Nanobody substitutions against a thioredoxin domain-containing protein

Target, a thioredoxin domain-containing protein from the Parcubacteria group: MTIMKIIKFTALWCADCIVMRKTWVEISETFPQLEIEEYDFDEHEDVLKNYDVKKVPLTIFLDAEGNEVLRLEGMQNKKDLMEIIEQNLK
Starting binder, a nanobody of 123 residues: QVQLQESGGGLVQAGGSLRVSCAASGRTSSIRTVAWFRQAPGKEREFLAAMILRDVKDYGDSVRGRFTISRDYAKNSVDLQLDGLRPEDTAVYYCAADLRVLIPFREEPFAYWGQGTQVTVSS

A model of the two together, with the target as the first chain:
């Protein structure tokens, strides 16, 4: 399996993050086996440092060994994001 | 059925900028992934950036924050803006494309390659 987990970084003040909430609900419903973790940019200093998080929204894809295989900065188009997940989640 | 042509390489002084372009022809509507790589003499080919589907962008760690990938729909090209250039950025820059949605550094080799454009950064 190429993708095992998604880690996403958001914030309550982040307008693009808010716009994407429905997209993430649809992703979790469409791919129930996909593990998705969310971290608030203002609350998780250690995790932010580990992933070098500078801006939100940020979406990181991990493989089964926990290696970062894709790093998507900023707002993402729903159709493109779902197609990437579908073709890389086995 | 896809042909790729790189352009925009050249000689620039350290600290300078260049824009390299990857023009595609043929069955371009079938392209799902376009990526930029580079290769310096005696070194392995290095992933720089990818444009996946319409607007999904991925960057190699060595160039994140310095290089910017973008799409020009009018020219049907995928461009890489090279900023803050250093002598170690000297290399042949290659465009690659695939009809699949690829994660460049974890997937099979790309199906289509350009011939490369030389970027030389002087001190």
């Amino acid at each position: 399996m190429t993708i095992m987990k998604i880690i996403k970084f958001t914030a309550l003040w982040c307008a693009d993050c808010i716009v994407m909430r429905k997209t993430w609900v649809e992703i979790s419903e469409t791919f129930p086996q996909l593990e998705i973790e969310e971290y608030d940019f203002d609350e998780h200093e250690d995790v932010l440092k580990n992933y070098d998080v500078k801006k939100v929204p940020l979406t990181i894809f991990l493989d089964a060994e926990g290696n970062e295989v894709l790093r998507l900065e900023g707002m993402q188009n729903k159709k493109d994001l779902m197609e990437i997940i579908e073709q890389n989640l086995k | 059925q896809v042909q790729l042509q790189e352009s925009g390489g050249g000689l620039v002084q350290a600290g300078g900028s260049l824009r390299v372009s990857c023009a595609a022809s043929g069955r371009t509507s079938s392209i799902r992934t376009v990526a930029w790589f580079r290769q310096a003499p005696g070194k392995e080919r290095e992933f720089l950036a990818a444009m996946i589907l319409r607007d999904v962008k991925d960057y190699g760690d060595s160039v994140r924050g310095r290089f910017t990938i973008s799409r020009d729909y009018a020219k049907n090209s995928v461009d890489l803006q090279l900023d803050g250039l250093r002598p170690e950025d000297t290399a042949v820059y290659y465009c690659a494309a695939d009809l699949r949605v690829l994660i460049p550094f974890r997937e099979e080799p790309f199906a289509y390659w350009g011939q490369g454009t030389q970027v030389t950064v002087s001190s």

Residues in both chains are counted straight along the sequences shown, so the nanobody numbers do not follow an antibody scheme. Every structure here, and every statement about which design binds better, is computed; nothing has been measured in the laboratory.

The stretch of target that matters is a strand running V69, L70, R71, L72, E73, beside a helix that carries D80, E83, I84, Q87 and N88. Loops add T2, I3, D63, Q76 and N77 around the edge. The surface is therefore mixed: a greasy centre of V69, L70, L72 and I84, with acids at D63, E73, D80 and E83. The binder residues discussed below lie mostly in its second and third loops, CDR2 and CDR3. The starting nanobody has no reliably predicted placement on the target, so at first there are no contacts to read. Each variant is compared with the template, meaning the best design up to that point.

The first variant carries I52D, which puts an acid in place of a greasy side chain in CDR2. It comes out behind the starting design in the prediction, and the template is unchanged. Neither version is placed reliably on the target, so the contacts cannot explain the drop. All that can be said is that aspartate gives up the hydrophobic surface that isoleucine could offer a partner.

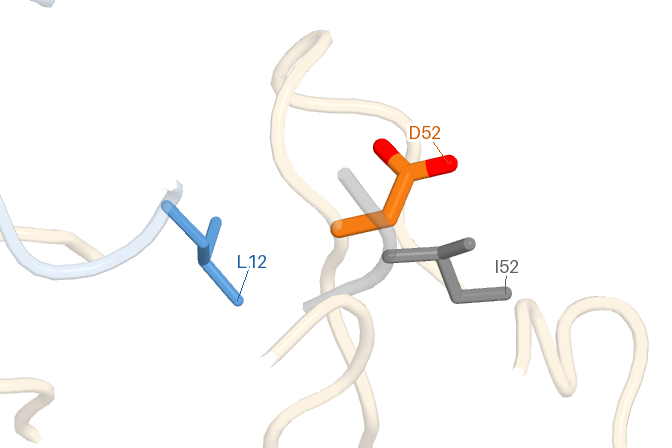
Close-up of I52D with the old binder laid onto the new pose, the old side chain in gray, the new one in orange and the target's L12 in blue. The close-ups each come from a single predicted structure, whose polar contacts are dashed; the text counts only contacts that most of the models share.

The next variant has a single substitution further along CDR2, D58T. It is predicted to bind far more tightly than the starting design and becomes the template. The complex now has a dependable predicted pose, in which T58 rests against the target's L70 while its side chain hydrogen-bonds to the backbone of R71. Threonine probably suits this spot because it is small and uncharged, with a methyl group for the leucine and a hydroxyl for the backbone.

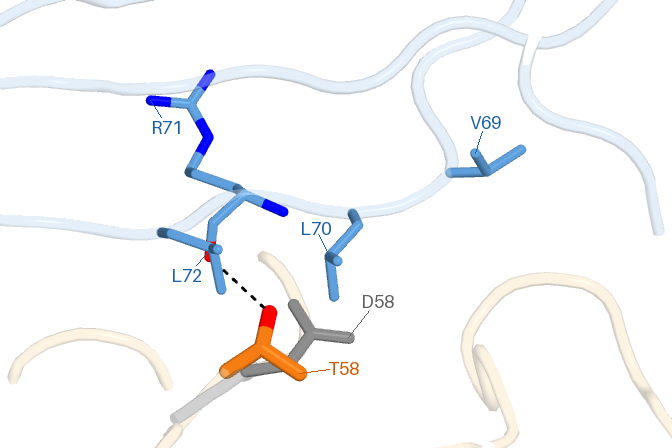
Close-up of D58T with the target's V69, L70, R71 and L72.

T58S and R100E come together in the following variant, which falls behind the template in the prediction. S58 only grazes L70 and R71, and the hydrogen bond to the R71 backbone is no longer seen. Residue 100, in CDR3, has no lasting contact with the target as either arginine or glutamate. The contacts therefore point towards position 58, where serine lacks threonine's methyl group, but the pair was not separated. T58 and R100 stay.

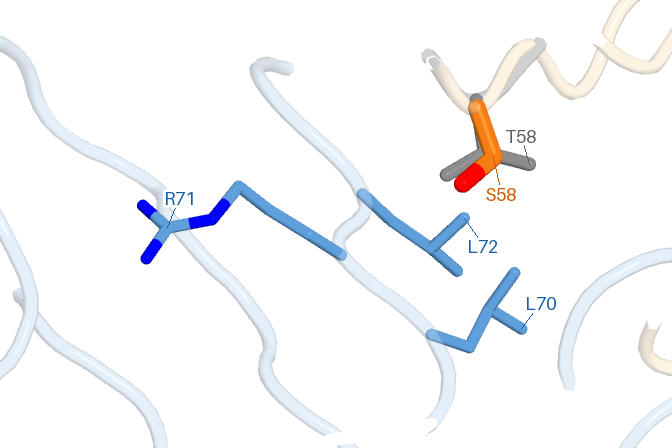
Close-up of T58S with the target's L70, R71 and L72.

Another pair, L53I in CDR2 and F105W in CDR3, holds level with the template in the prediction and is not carried forward. L53 lies against D80 and E83 of the target helix, and I53 does the same while also reaching I84. Both F105 and W105 sit against V69. Each substitution keeps a hydrophobic side chain in place, which is a likely reason so little changes.

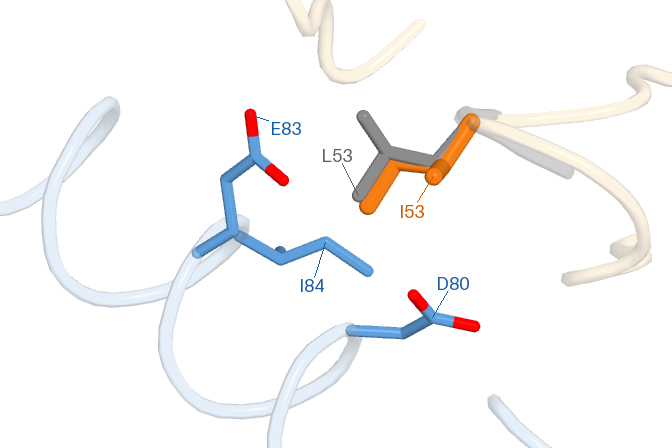
Close-up of L53I with the target's D80, E83 and I84.

V56I and I103V shift a single methylene each, adding one in CDR2 and removing one in CDR3. The variant comes out far behind in the prediction, and the dependable pose is gone. In the template, V56 touches L72, D80 and I84, while I103 is surrounded by I3, V69, L70 and N88 of the target. Such small changes costing so much suggests a close fit at one or both positions, though this variant cannot say which. The template keeps V56 and I103.

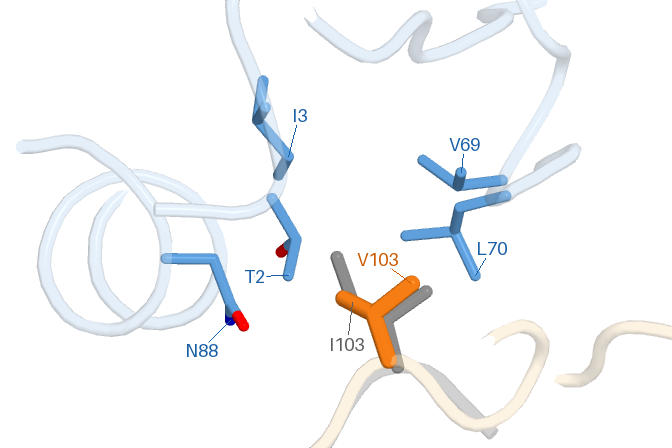
Close-up of I103V with the target's T2, I3, V69, L70 and N88.

Three neighbouring CDR2 substitutions follow: R54K, K57I and T58I. Together they are predicted to bind far more weakly, again without a trustworthy pose, and all three are dropped. In the template, R54 forms a salt bridge with the target's D80, although the like-charged K79 is also close. K57 makes only slight contact with R71 and L72, and T58 has its contacts with L70 and R71. Isoleucine at 58 has no hydroxyl with which to keep the hydrogen bond, a plausible part of the loss, but the three effects cannot be pulled apart.

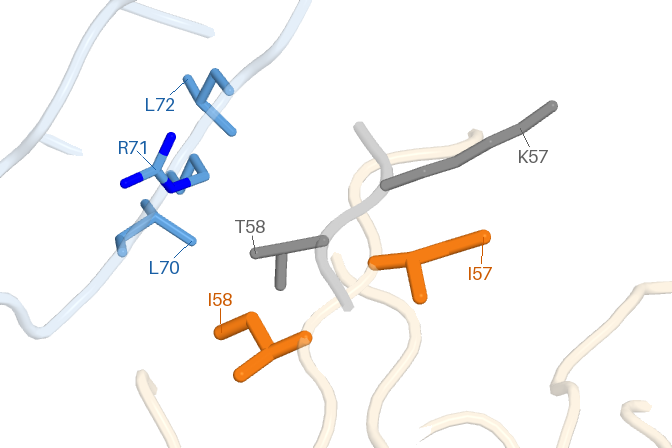
Close-up of T58I and K57I with the target's L70, R71 and L72.

The variant with L53G, T58D and R106Q also lands far behind the template in the prediction, and its placement is no longer reliable. T58D restores the residue of the starting design. L53G strips away the side chain that lay against D80 and E83, and R106Q replaces an arginine that formed a salt bridge with the target's D63 and rested on V69. Glutamine, being neutral, cannot form that salt bridge. Any of the three could contribute, and the template retains L53, T58 and R106.

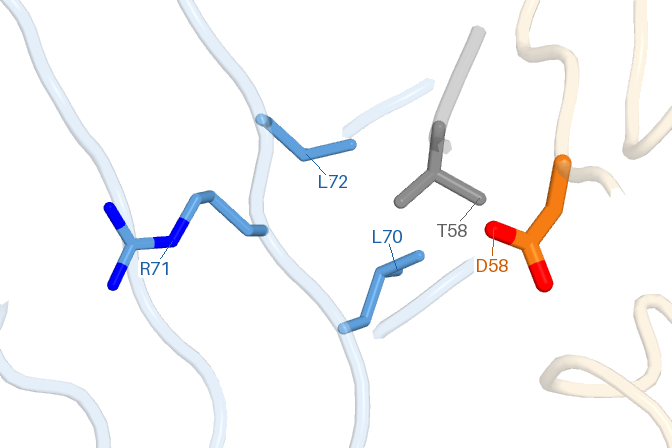
Close-up of T58D with the target's L70, R71 and L72.

V56Y, T58Y and V101T are tried at once, two in CDR2 and one in CDR3. The result is predicted to be a far weaker binder, with no dependable pose. V56 had been touching L72, D80 and I84, and T58 had been on L70 and R71. V101 had been lying against E83, I84 and Q87, with its own backbone hydrogen-bonded to N88. Tyrosine is much larger than valine or threonine, so crowding in CDR2 is a reasonable suspicion, but V101T may matter as well. None of the three is kept.

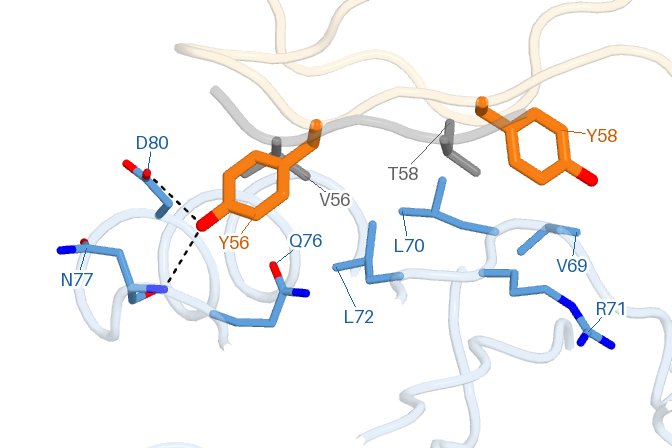
Close-up of V56Y and T58Y with the target's V69, L70, R71, L72, Q76, N77 and D80.

L53G returns in the next variant, this time with T58N. The pair comes out far behind in the prediction and loses the reliable pose. Glycine has no side chain to cover D80 and E83. Asparagine is polar and can hydrogen-bond, but it lacks the methyl group that threonine offers L70. The loss may come from either change or from both, and the template remains as it was.

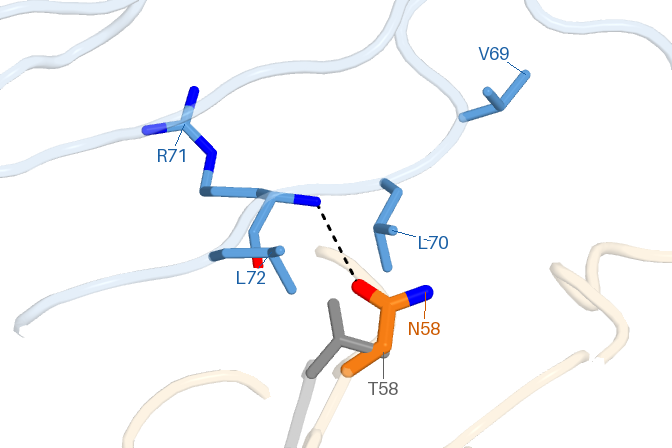
Close-up of T58N with the target's V69, L70, R71 and L72.

K57Y is tested alone, and it is predicted to bind more weakly than the template. Position 57 itself explains little, since lysine and tyrosine alike only brush R71 and L72. The visible losses are elsewhere: the binder's R54 no longer pairs with the target's D80, nor the binder's R64 with the target's D52. Exchanging a positive charge for an aromatic ring may disturb the loop indirectly, but the contacts do not show how. K57 stays.

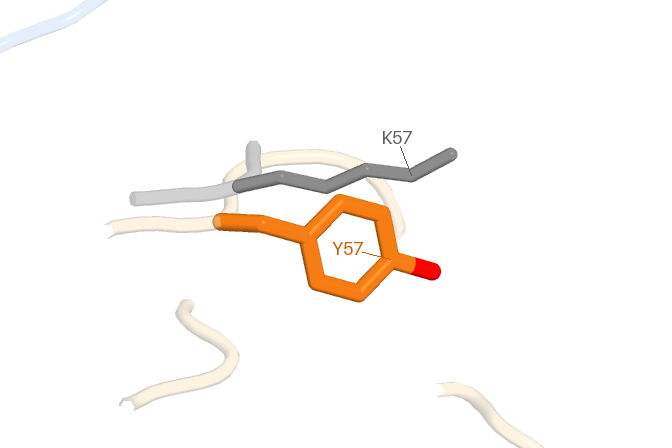
Close-up of K57Y, with no target residue close enough to be drawn.

L99F and P104R, both in CDR3, make up the following variant. It comes out far ahead in the prediction, and both substitutions enter the template. P104 had no lasting contact, whereas R104 lies against D63 and V69 and forms a salt bridge with D63. Position 99 stays clear of the target before and after. F105 now also reaches L70. There are losses too: R54 gives up its salt bridge with D80, and R64 its contacts with D52 and R71. A positive charge placed beside D63 is the likeliest source of the gain, although L99F was never tested apart from it.

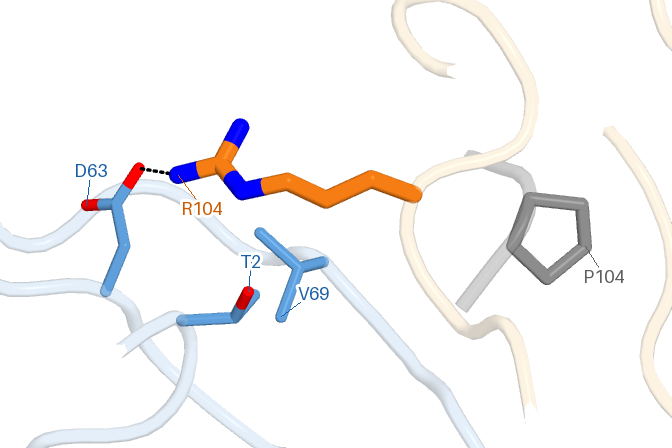
Close-up of P104R with the target's T2, D63 and V69.

D55R, F105L and P109Y are then combined on the new template. The variant is predicted to bind more tightly, by a plain margin, and all three substitutions are carried forward. D55 had scarcely met the target's D80, an acid facing an acid; R55 forms a salt bridge with D80 and rests on N77. L105 makes a lighter contact with L70 than F105 did, and residue 109 does not touch the target in either form. I52, itself unchanged, now settles on L70. The reversal of charge at position 55 fits the improvement best, but the other two substitutions cannot be ruled out as contributors.

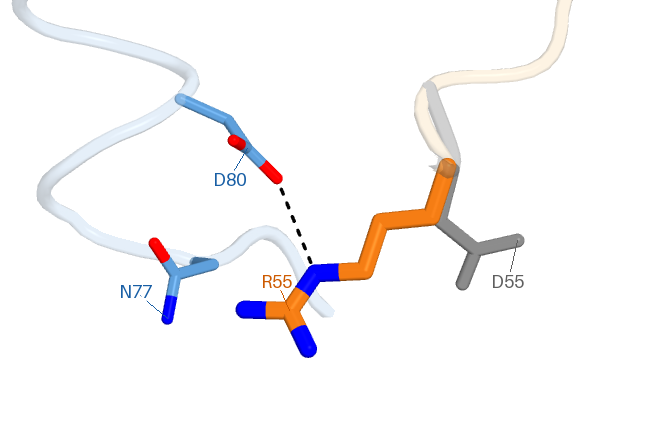
Close-up of D55R with the target's N77 and D80.

The next variant replaces three hydrophobic residues: I52M, V101Q and I103Y. It falls far behind in the prediction, and the nanobody is placed differently on the target. M52 and Q101 have no lasting contact, where I52 had touched L70 and I84, and V101 had touched I84 and Q87 with a backbone hydrogen bond to N88. Y103 ends up against the target's L12 and R21 rather than I3, V69, L70 and N88. Tyrosine is probably too bulky for the place I103 occupied, though three changes at once leave the cause open. The template is kept.

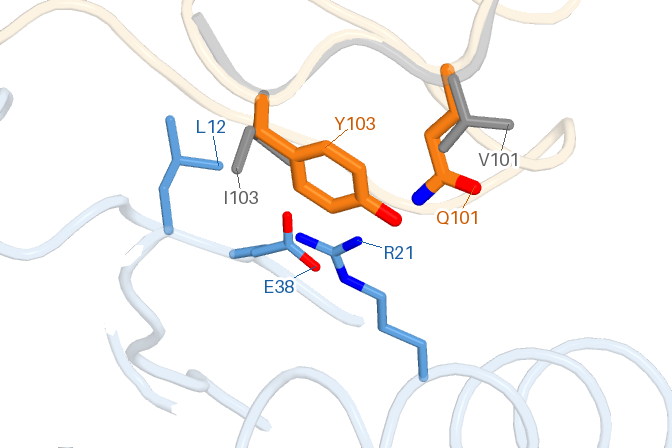
Close-up of I103Y and V101Q with the old binder laid onto the new pose and the target's L12, R21 and E38.

L105Y, made singly, is predicted to bind far more weakly than the template. On contacts alone this is surprising. Y105 lies more fully on L70 than L105 did, the binder's R32 gains a salt bridge with E83, and L53 gains I84. Against that, R55 loses N77 and R64 loses its salt bridge with E73. Those losses may contribute, but the contacts do not account for so large a drop. L105 remains.

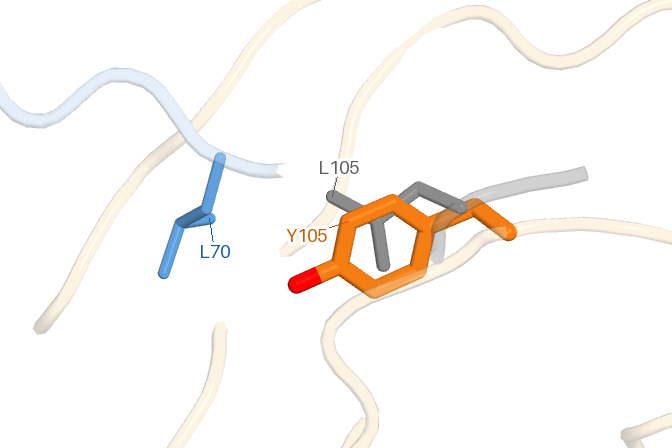
Close-up of L105Y with the target's L70.

I103N and L105F arrive together, the second restoring the phenylalanine of the earlier template. The variant comes out far behind in the prediction, and no reliable pose survives. I103 had sat among I3, V69, L70 and N88, while L105 had only lightly touched L70. A polar asparagine is a poor match for a mostly greasy setting, which makes I103N the natural suspect, but the two substitutions were not separated. Neither is kept.

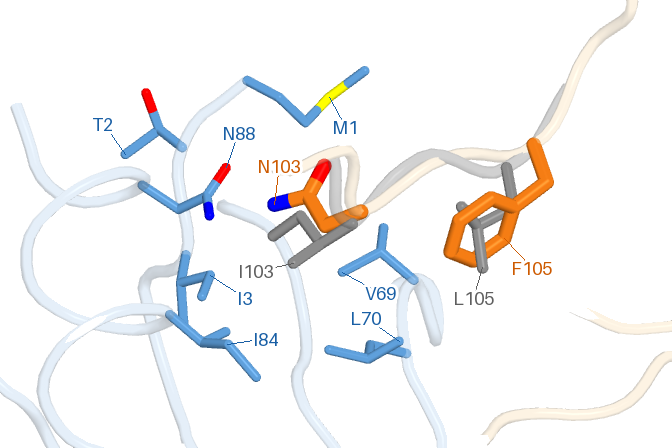
Close-up of I103N and L105F with the target's M1, T2, I3, V69, L70, I84 and N88.

With I103L, position 103 is changed by itself. The variant falls behind the template in the prediction, though less drastically than the one before it. L103 touches the same four target residues as I103: I3, V69, L70 and N88. The list of contacts therefore does not explain the loss. Leucine and isoleucine are equally greasy but branch differently, so shape may be what counts. I103 stays.

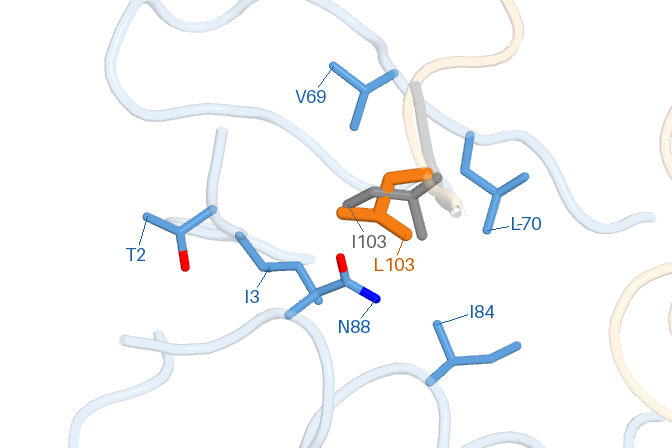
Close-up of I103L with the target's T2, I3, V69, L70, I84 and N88.

R55Y removes the arginine introduced with the current template. It comes out about even in the prediction, and R55 is retained. Y55 still rests on N77, and although the salt bridge with D80 is gone, the binder's backbone at 55 now hydrogen-bonds to D80, as does its backbone at 54. These new bonds plausibly make up for the lost charge pairing.

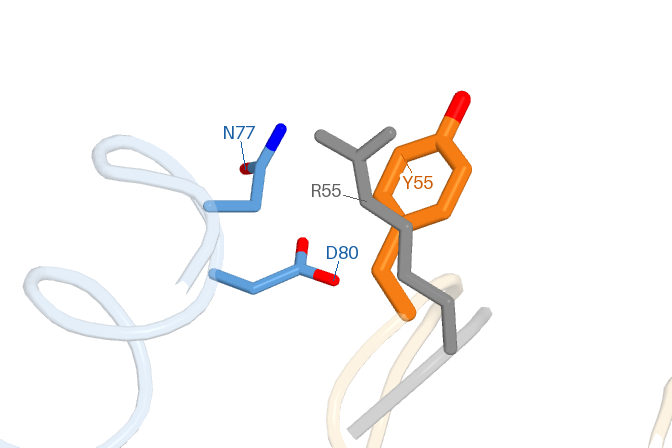
Close-up of R55Y with the target's N77 and D80.

Three substitutions, I52L, R55G and R106P, form the next variant, which is predicted to bind far more weakly. L52 only skims L70 and I84, and G55 has lost both N77 and the salt bridge with D80. Residue 106 makes no lasting contact in either form. Small gains, L53 on I84 and I103 on M1, do not rescue it, and R104 rests less well on D63. Glycine has no side chain with which to replace what R55 did, a likely part of the problem, but the shares of the three cannot be assigned. The template is unchanged.

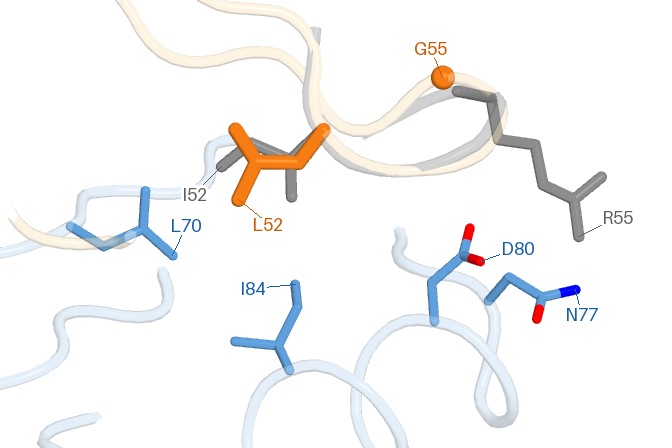
Close-up of I52L and R55G with the target's L70, N77, D80 and I84.

V101L and I103T are made together in CDR3. The pair comes out far behind in the prediction, and the dependable pose disappears. V101 had touched I84 and Q87, with its backbone bonded to N88, and I103 had held its usual place on I3, V69, L70 and N88. Threonine is more polar than isoleucine and so less suited to greasy neighbours, while leucine is larger than valine; either could be to blame. V101 and I103 are retained.

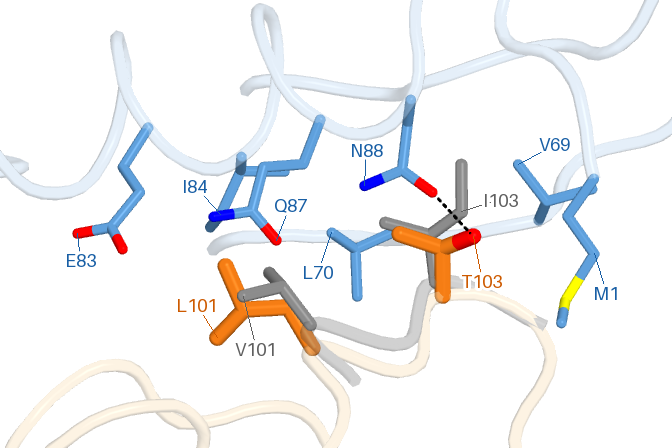
Close-up of I103T and V101L with the target's M1, V69, L70, E83, I84, Q87 and N88.

The best design overall is thus the template that has stood since D55R, F105L and P109Y were added. It differs from the starting nanobody by those three together with D58T, L99F and P104R, and it is predicted to bind far more tightly, with a confidently modelled interface.

Final binder: QVQLQESGGGLVQAGGSLRVSCAASGRTSSIRTVAWFRQAPGKEREFLAAMILRRVKTYGDSVRGRFTISRDYAKNSVDLQLDGLRPEDTAVYYCAADFRVLIRLREEYFAYWGQGTQVTVSS

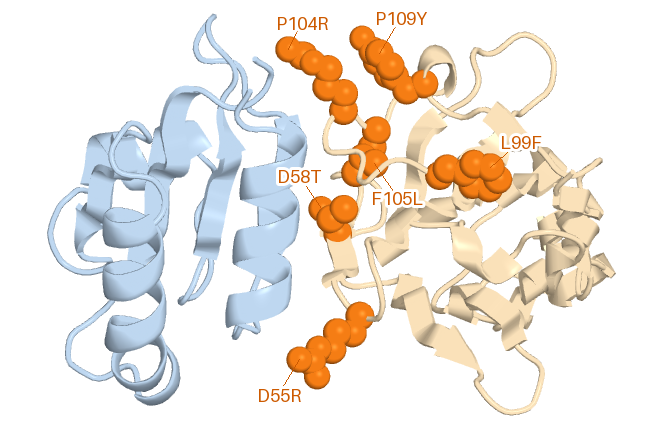
The whole final complex, with the target in pale blue, the binder in pale orange and the side chains that differ from the start as orange spheres.

For this target, the predictions favor a hydrophobic core ringed by well-placed charges. In CDR3, position 103 wants isoleucine: leucine alone is predicted to be weaker, and the variants carrying valine, asparagine, tyrosine or threonine there all fare much worse, though always with a second change. Valine is favored at 101 and 56, and isoleucine at 52, where even other greasy side chains appear only in losing variants; most of that evidence comes from combinations. Position 53 accepts leucine or isoleucine, while glycine occurs only in variants that fail.

Position 58 wants a small, neutral side chain with both a methyl and a hydroxyl. Threonine in place of aspartate is the clearest single gain, and serine, asparagine, isoleucine and tyrosine all appear in weaker company.

Around the rim, the predictions favor arginine at 104 to meet D63 and arginine at 55 to meet D80, with tyrosine an equal choice at 55. The binder's R64 also pairs with E73. An acid facing these target acids is best avoided. Two cautions remain. K57Y and L105Y each lose ground alone for reasons the contacts do not make plain, so a position that barely meets the target is not necessarily free to change. And an added contact, as Y105 shows, does not guarantee a better prediction.